# Nanobody edits at the surface of muconolactone Delta-isomerase

The target is bacterial muconolactone Delta-isomerase: MSALHEFLVNIEIHWPRDLGDETIRRLSVDERAMAAELGAAGRLVRMWRVPGRRENWGLWRARDATELHETLSTLPVWPYMRVTVHPLAEHPVDPERQSERAGNRESRA

The starting nanobody, numbered sequentially along its chain, is: EVQLVESGGGVVQPGGSLRLSCVASRIDISTLTMAWYRQTPGNQRDWLATINPKGTAFYADSVKGRFTVSRDNAKNTVYLQMNSLRPEDTALYYCRDYGYSYWGQGTLVTVSS

Folding the sequences together gives this model.
């Protein structure tokens, strides 16, 4: 069984001063389209904007760190990204886990 | 002038297979992520599959297991192998790049008895 692992990813966007506004706009449009595809494929689960900054947090899924890196490094804005990756593991008291355990506990208690 | 040209569409019976090609000219796609979309009349284009320069691919749920995207960078070409075709796969199929935002003009696939 091929499991997907979760990664909390911080992305800061740093545009060069001499990059034209039209190029930035085009790359941004393509980036949004690719993010929507990754969402539809179950690989980008959630994303949050950091108010006032060119920065986001995202919850990503990938088979491993190599696959995650290849996905991130092919994003249209990759040359202008500064990325920090936090691998995440399952937590036994995750509310999602507790909801499942509560259902099982109902049957067994 | 930069062009993405799709080909390989046609009429096929349910359960059949087709292989679509997207040939690029005046743009080197070997370093670009590429994707396939399809469109039925009156609807927005639906994303199907994406492939990065290293060959890593991901798919929409509706085609996963039936469609395979691949690339041949020496031929500046991306492919979509479509197996187990269904009538609901009937559509105009497009390729596109990410970075420069080019689209092809599409190739028609018709799945019917």
């Amino acid at each position: 069984m091929s499991a997907l692992h979760e990664f909390l990813v911080n992305i800061e966007i740093h545009w060069p001063r001499d990059l034209g506004d039209e190029t930035i706009r085009r790359l941004s449009v393509d980036e949004r389209a690719m993010a929507a595809e990754l969402g539809a494929a179950g690989r980008l689960v959630r994303m949050w904007r950091v108010p006032g900054r060119r920065e986001n947090w995202g919850l990503w899924r990938a088979r491993d760190a190599t696959e995650l890196h290849e996905t991130l490094s092919t994003l249209p804005v990759w040359p202008y990204m500064r990325v920090t990756v936090h691998p995440l593991a399952e937590h036994p008291v995750d509310p999602e886990r507790q909801s499942e355990r509560a259902g099982n506990r109902e049957s067994r208690a | 002038e930069v062009q993405l040209v799709e080909s390989g569409g046609g009429v096929v019976q349910p359960g059949g297979s087709l292989r679509l090609s997207c040939v690029a000219s005046r743009i080197d796609i070997s370093t670009l992520t590429m994707a396939w979309y399809r469109q039925t009349p009156g609807n927005q284009r639906d994303w199907l599959a994406t492939i990065n320069p290293k060959g890593t691919a991901f798919y929409a749920d509706s085609v996963k297991g039936r469609f395979t995207v691949s690339r041949d960078n020496a031929k500046n070409t991306v492919y979509l192998q479509m197996n187990s075709l269904r009538p609901e796969d009937t559509a105009l199929y497009y390729c596109r790049d990410y970075g420069y935002s080019y689209w092809g003009q599409g190739t028609l696939v018709t799945v019917s008895s």

Every structure and outcome here comes from computation, with nothing measured in an assay.

## CDR3 and the end of CDR1

Is predicted binding worse or better with threonine in place of the binder's Ser101? Far worse. This CDR3 serine lies against the target's Arg26 and hydrogen-bonds to its Asp30, whereas the candidate has no reliable binding pose. Threonine keeps the hydroxyl, so its extra methyl may be the obstacle.

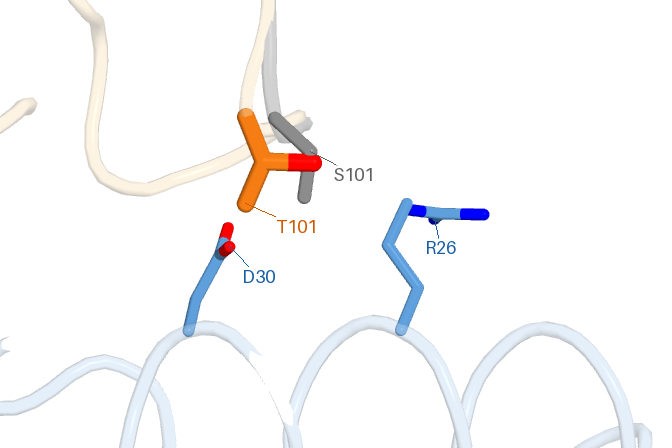
Threonine in place of Ser101 is overlaid on the earlier pose near Arg26 and Asp30, with the old side chain gray, the new one orange and target residues blue. Throughout, dashed lines are the polar contacts of just the one model drawn; the text counts only contacts that most of the models share.

Can histidine in place of Ala35, in CDR1, be regarded as beneficial? No, it is predicted to be highly detrimental. The alanine makes no steady target contact, yet histidine leaves the binder without a convincing placement. Perhaps the ring needs more room than is available.

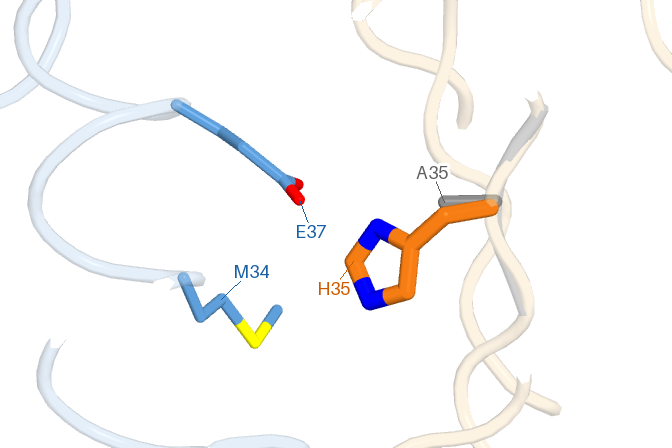
Histidine in place of Ala35 is overlaid on the earlier pose near the target's Met34 and Glu37.

With tyrosine in place of Arg96 and phenylalanine in place of Tyr98, would the modelled complex be more or less stable? Much less stable, with no dependable pose. In CDR3, Arg96 forms a salt bridge with the target's Asp30, while Tyr98 rests against the target's Asp30, Met34, Glu37 and Pro76 and hydrogen-bonds to Glu37. A charge and a hydroxyl go together, so we cannot apportion the loss.

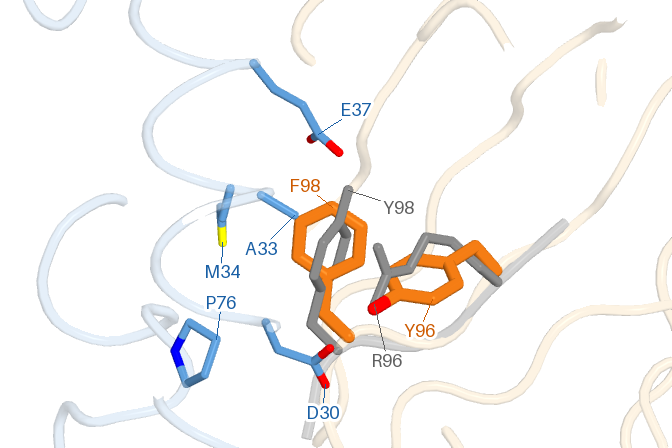
Tyrosine in place of Arg96 and phenylalanine in place of Tyr98 are overlaid on the earlier pose near the target's Asp30, Met34 and Glu37.

Suppose we introduce leucine in place of Tyr100: what happens to predicted binding? It falls sharply. This CDR3 tyrosine only grazes the target's Arg26 and Asp30, so its contacts hardly explain why the pose becomes uncertain.

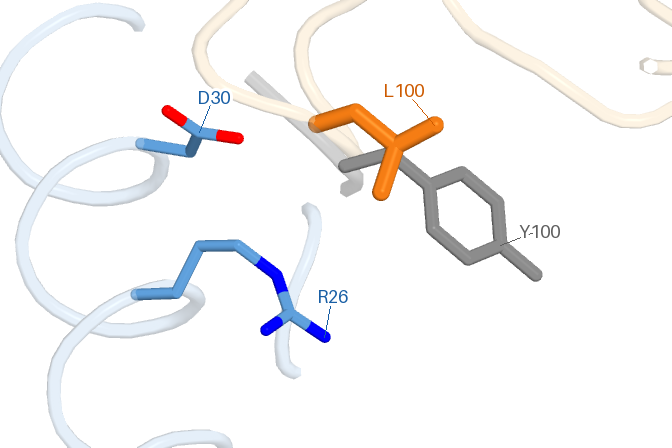
Leucine in place of Tyr100 is overlaid on the earlier pose near the target's Arg26 and Asp30.

Does the candidate with asparagine in place of Ser101 retain less predicted affinity than the best design so far? Yes, much less, and no clear pose emerges. Asparagine can donate hydrogen bonds too, but like threonine it is larger than serine, suggesting a tight fit beside the target's Arg26 and Asp30.

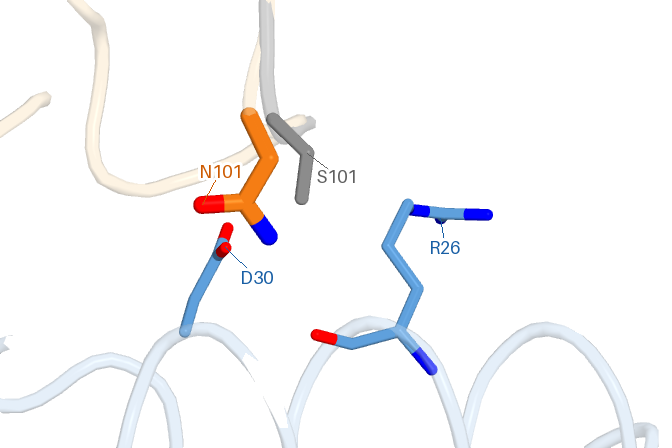
Asparagine in place of Ser101 is overlaid on the earlier pose near the target's Arg26 and Asp30.

## The loops facing the target's Asp30, Glu70 and Thr74

Would leucine in place of Lys54, in CDR2, give us a better binder? No, a far worse one by prediction. Neither side chain holds a steady target contact, but the nanobody now docks differently. Losing a positive charge against an acidic surface could matter, though the contacts do not show why.

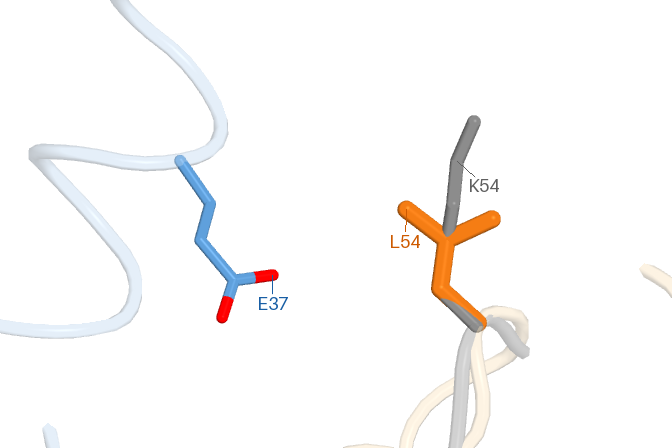
Leucine in place of Lys54 appears near the target's Glu37, with the old binder overlaid on the new pose.

Is modelled binding worse or better with serine in place of Arg96 and tyrosine in place of Ser101? Far worse, with no trustworthy pose. Both original side chains engage the target's Asp30. Either the missing charge or the added bulk could be responsible.

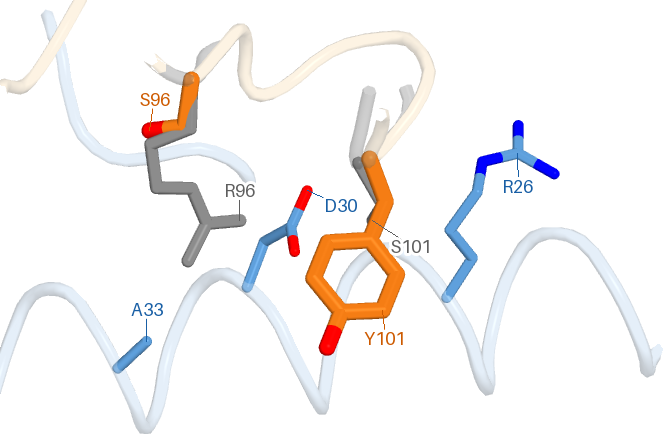
Serine in place of Arg96 and tyrosine in place of Ser101 are overlaid on the earlier pose near the target's Arg26 and Asp30.

Does alanine in place of Thr33, in CDR1, benefit engagement of the target? Yes, it is predicted to be beneficial. Threonine presses on the target's Met34 and hydrogen-bonds to the backbone of its Thr74, whereas alanine only brushes both. Meanwhile the binder's Phe58 gains contact with the target's Arg43. A smaller side chain may let the surfaces settle together, outweighing the lost bond. This candidate becomes the best design so far.

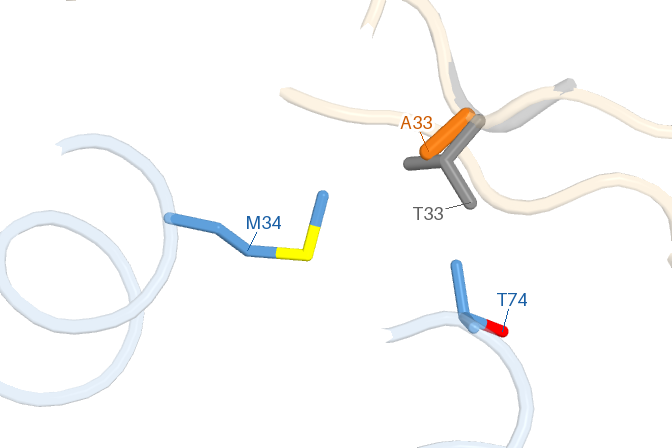
Alanine in place of Thr33 is shown with the target's Met34 and Thr74.

If leucine in place of Arg96 went into this binder, would the complex be more or less stable? Much less stable, the prediction says, and the pose is unresolved. Leucine cannot form the salt bridge to the target's Asp30. With this position now edited alone, we have firmer grounds to infer that the charge pair matters.

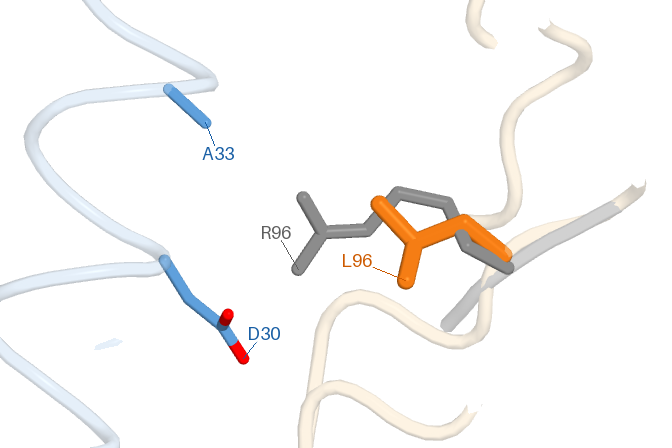
Leucine in place of Arg96 is overlaid on the earlier pose near the target's Asp30 and Ala33.

What happens to computed binding if CDR2 takes aspartate in place of Asn52 and tryptophan in place of Tyr59? It drops steeply, leaving no credible pose. Asn52 sits against the target's Thr74, and Tyr59 skims its Ala41. Aspartate might repel the target's nearby Glu70, but we cannot separate that from the larger ring's effect.

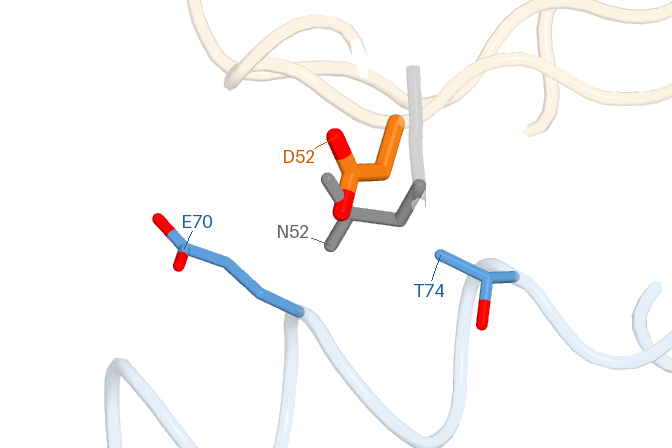
Aspartate in place of Asn52 is shown with the target's Glu70 and Thr74.

Does proline in place of Gly99 leave less predicted affinity than the best design so far has? Yes, far less, with no settled pose. This CDR3 glycine hydrogen-bonds through its backbone to the target's Asp30. Proline lacks an amide hydrogen and restricts the backbone, either of which could spoil that arrangement.

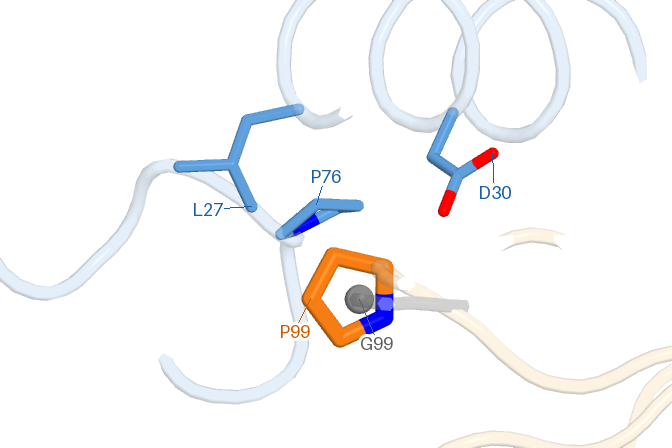
Proline in place of Gly99 is overlaid on the earlier pose near the target's Leu27, Asp30 and Pro76.

Would lysine in place of Tyr100 make a better binder? No, the model ranks it far worse and cannot place it reliably. Tyrosine's light touch on the target's Arg26 and Asp30 again explains little. Since leucine also fares badly, the ring may help shape CDR3.

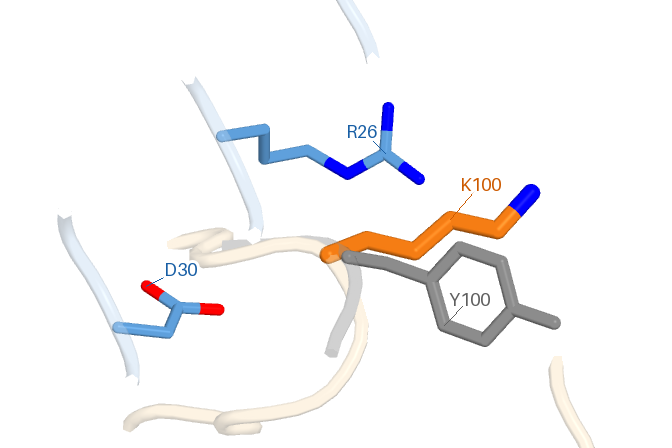
Lysine in place of Tyr100 is overlaid on the earlier pose near the target's Arg26 and Asp30.

Is predicted binding worse or better with isoleucine in place of Leu32 and glycine in place of Asn52? Better. Neither residue at CDR1 position 32 contacts the target steadily, and glycine scarcely reaches the target's Thr74, where asparagine rested. The binder's Phe58 trades the target's Arg43 for Glu37, its Tyr98 shifts packing from Glu37 to Pro76, and its Ser101 loses a backbone hydrogen bond to Asp30. The interface seems to readjust, though neither edit can take sole credit. Both are carried forward.

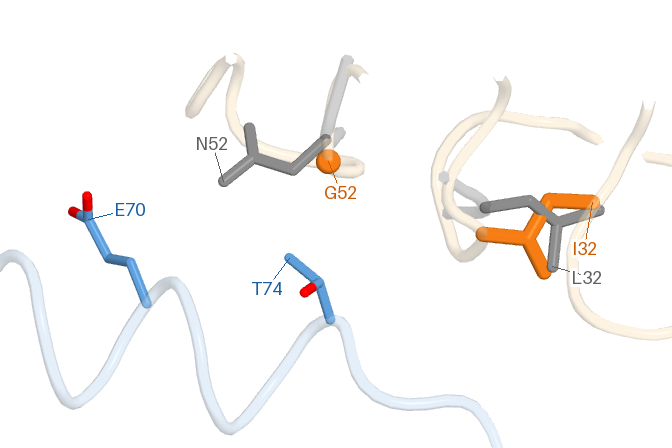
Isoleucine in place of Leu32 and glycine in place of Asn52 are shown with the target's Glu70 and Thr74.

## Around the target's Met34, Glu37 and Thr74

Can glutamate in place of Tyr98 be considered beneficial? No, it is predicted to be severely detrimental, with no firm pose. The tyrosine covers the target's Asp30, Met34 and Pro76 and hydrogen-bonds to its Glu37. Glutamate removes the ring and probably puts a negative charge between two target acids.

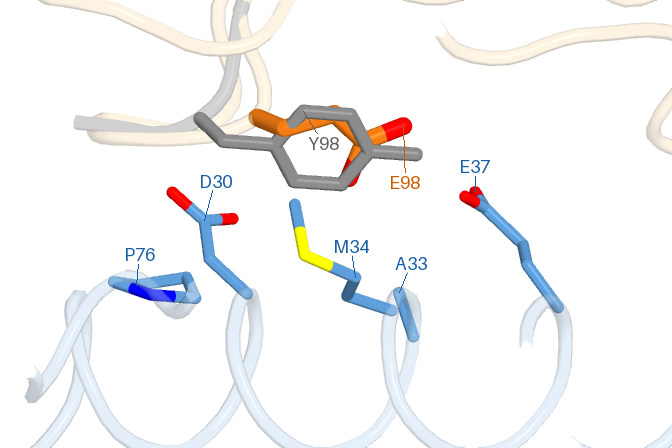
Glutamate in place of Tyr98 is overlaid on the earlier pose near the target's Asp30, Met34, Glu37 and Pro76.

With aspartate in place of Ala33, is the modelled complex more or less stable? Much less stable, and its arrangement is uncertain. Alanine lightly meets the target's Met34 and Thr74, where a carboxylate would probably be costly to bury. Alanine beats both threonine and aspartate, suggesting a preference for something small and nonpolar.

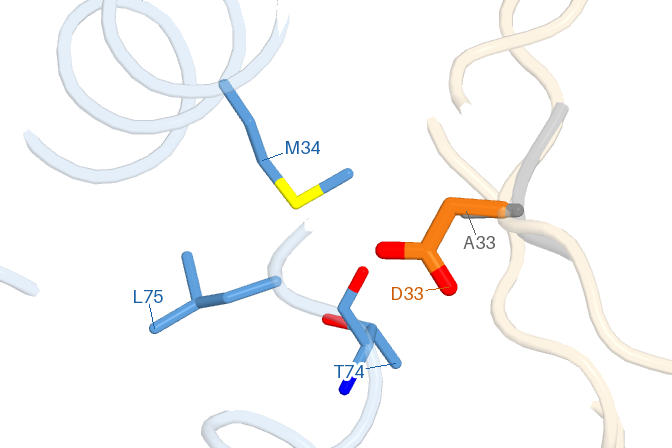
Aspartate in place of Ala33 is overlaid on the earlier pose near the target's Met34, Thr74 and Leu75.

Say we introduce valine in place of Gly99: what happens to predicted binding? It decreases. Glycine's backbone here hydrogen-bonds to the target's Arg26 and Asp30, while valine keeps only the Arg26 bond. The binder's Phe58 also loses contact with the target's Glu37. Valine is less disruptive than proline, but both suggest that this loop needs glycine's smallness or conformational freedom.

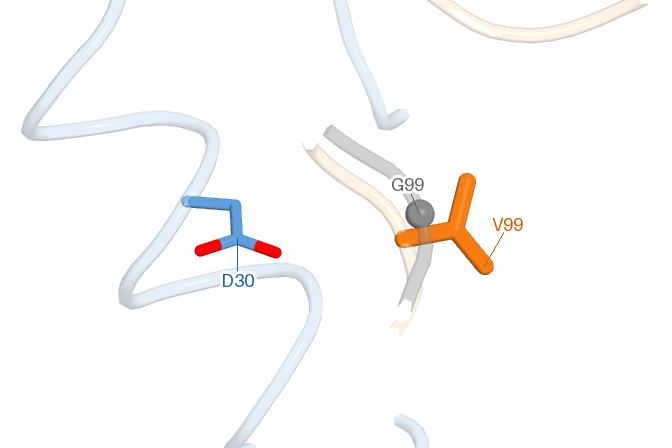
Valine in place of Gly99 is shown with the target's Asp30.

Does threonine in place of Gly52 leave less computed affinity than the best design so far has? No, this candidate holds more. Where glycine hardly meets the target's Thr74, threonine nestles against both Thr74 and Glu70 and hydrogen-bonds to Glu70. The binder's Lys54 now reaches the target's Glu70, its Thr56 reaches Glu67, and its Phe58 moves from Glu37 back to Arg43. A short, neutral hydrogen-bond donor seems well suited to this acidic patch, and the edit is kept.

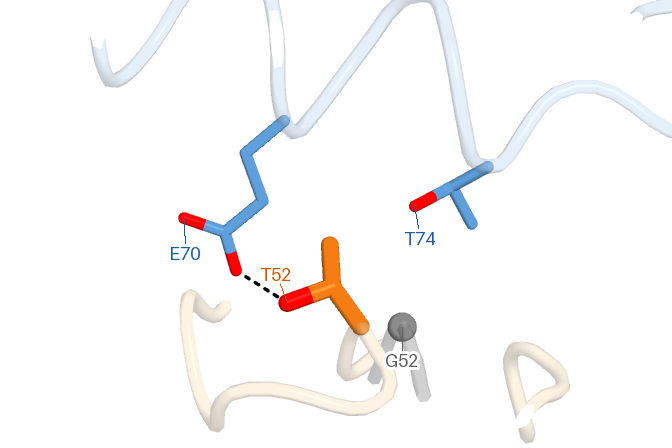
Threonine in place of Gly52 is shown with the target's Glu70 and Thr74.

Would alanine in place of Thr50, in CDR2, give us a better binder? No, it is expected to be far worse, and it has no well-defined pose. Alanine cannot supply threonine's hydrogen bond to the target's Glu37. The edit that helps at binder position 33 hurts here, perhaps because a partly buried carboxylate needs its donors.

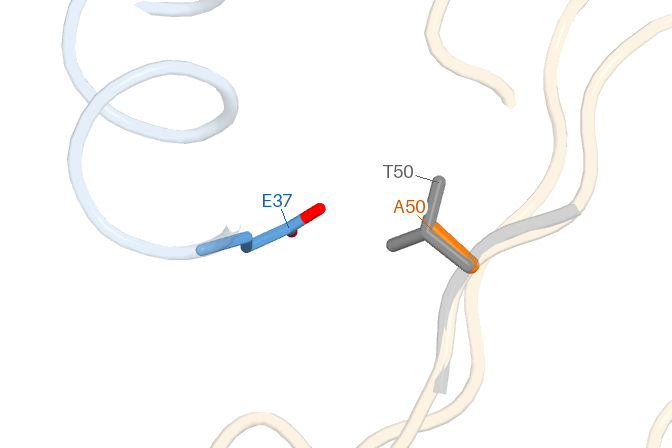
Alanine in place of Thr50 is overlaid on the earlier pose near the target's Glu37.

## The whole interface

The best design overall has isoleucine in place of Leu32, alanine in place of Thr33 and threonine in place of Asn52. It has a confidently modelled interface and is predicted to bind far better than the start: EVQLVESGGGVVQPGGSLRLSCVASRIDISTIAMAWYRQTPGNQRDWLATITPKGTAFYADSVKGRFTVSRDNAKNTVYLQMNSLRPEDTALYYCRDYGYSYWGQGTLVTVSS

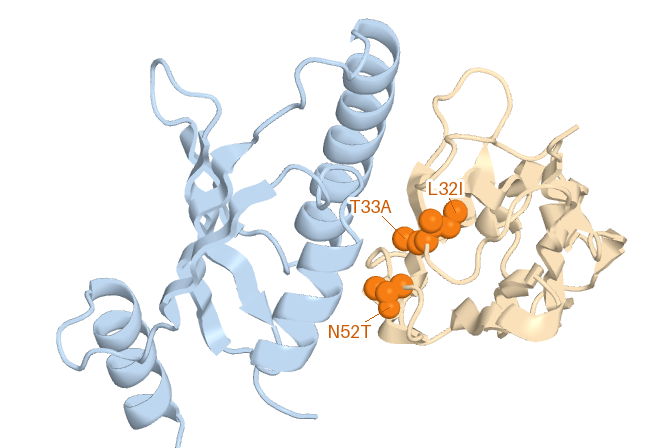
The final complex shows the target in pale blue and the binder in pale orange, with side chains that differ from the start as orange spheres.

What does this target want from a binder? The predictions favor hydrogen-bond donors and positive charge facing the acidic residues on its helices. The target's Asp30 takes a salt bridge from the binder's Arg96, with a small Ser101 bonding to both Asp30 and Arg26 and a flexible Gly99 offering its backbone to Arg26. The target's Glu37 takes hydrogen bonds from the binder's Thr50 and Tyr98 and from framework Tyr37 and Trp47, the last two untested by edits. The target's Glu70 takes the hydroxyls of the binder's Thr52 and Thr56, with Lys54 alongside.

Around these bonds, the modelled packing comes largely from rings: the binder's Tyr98 on the target's Met34 and Pro76, Trp47 on Ala40 and Ala41, Phe58 on Leu38, Arg43 and Thr71, and Pro53 on Thr74. The predictions also favor alanine at binder positions 33 and 35, and keeping Tyr100 despite its slight contact. They weigh against enlarging binder positions 35, 99 or 101, placing acids at 33 or 98, and removing the charge at 54 or 96 or the hydroxyl at 50.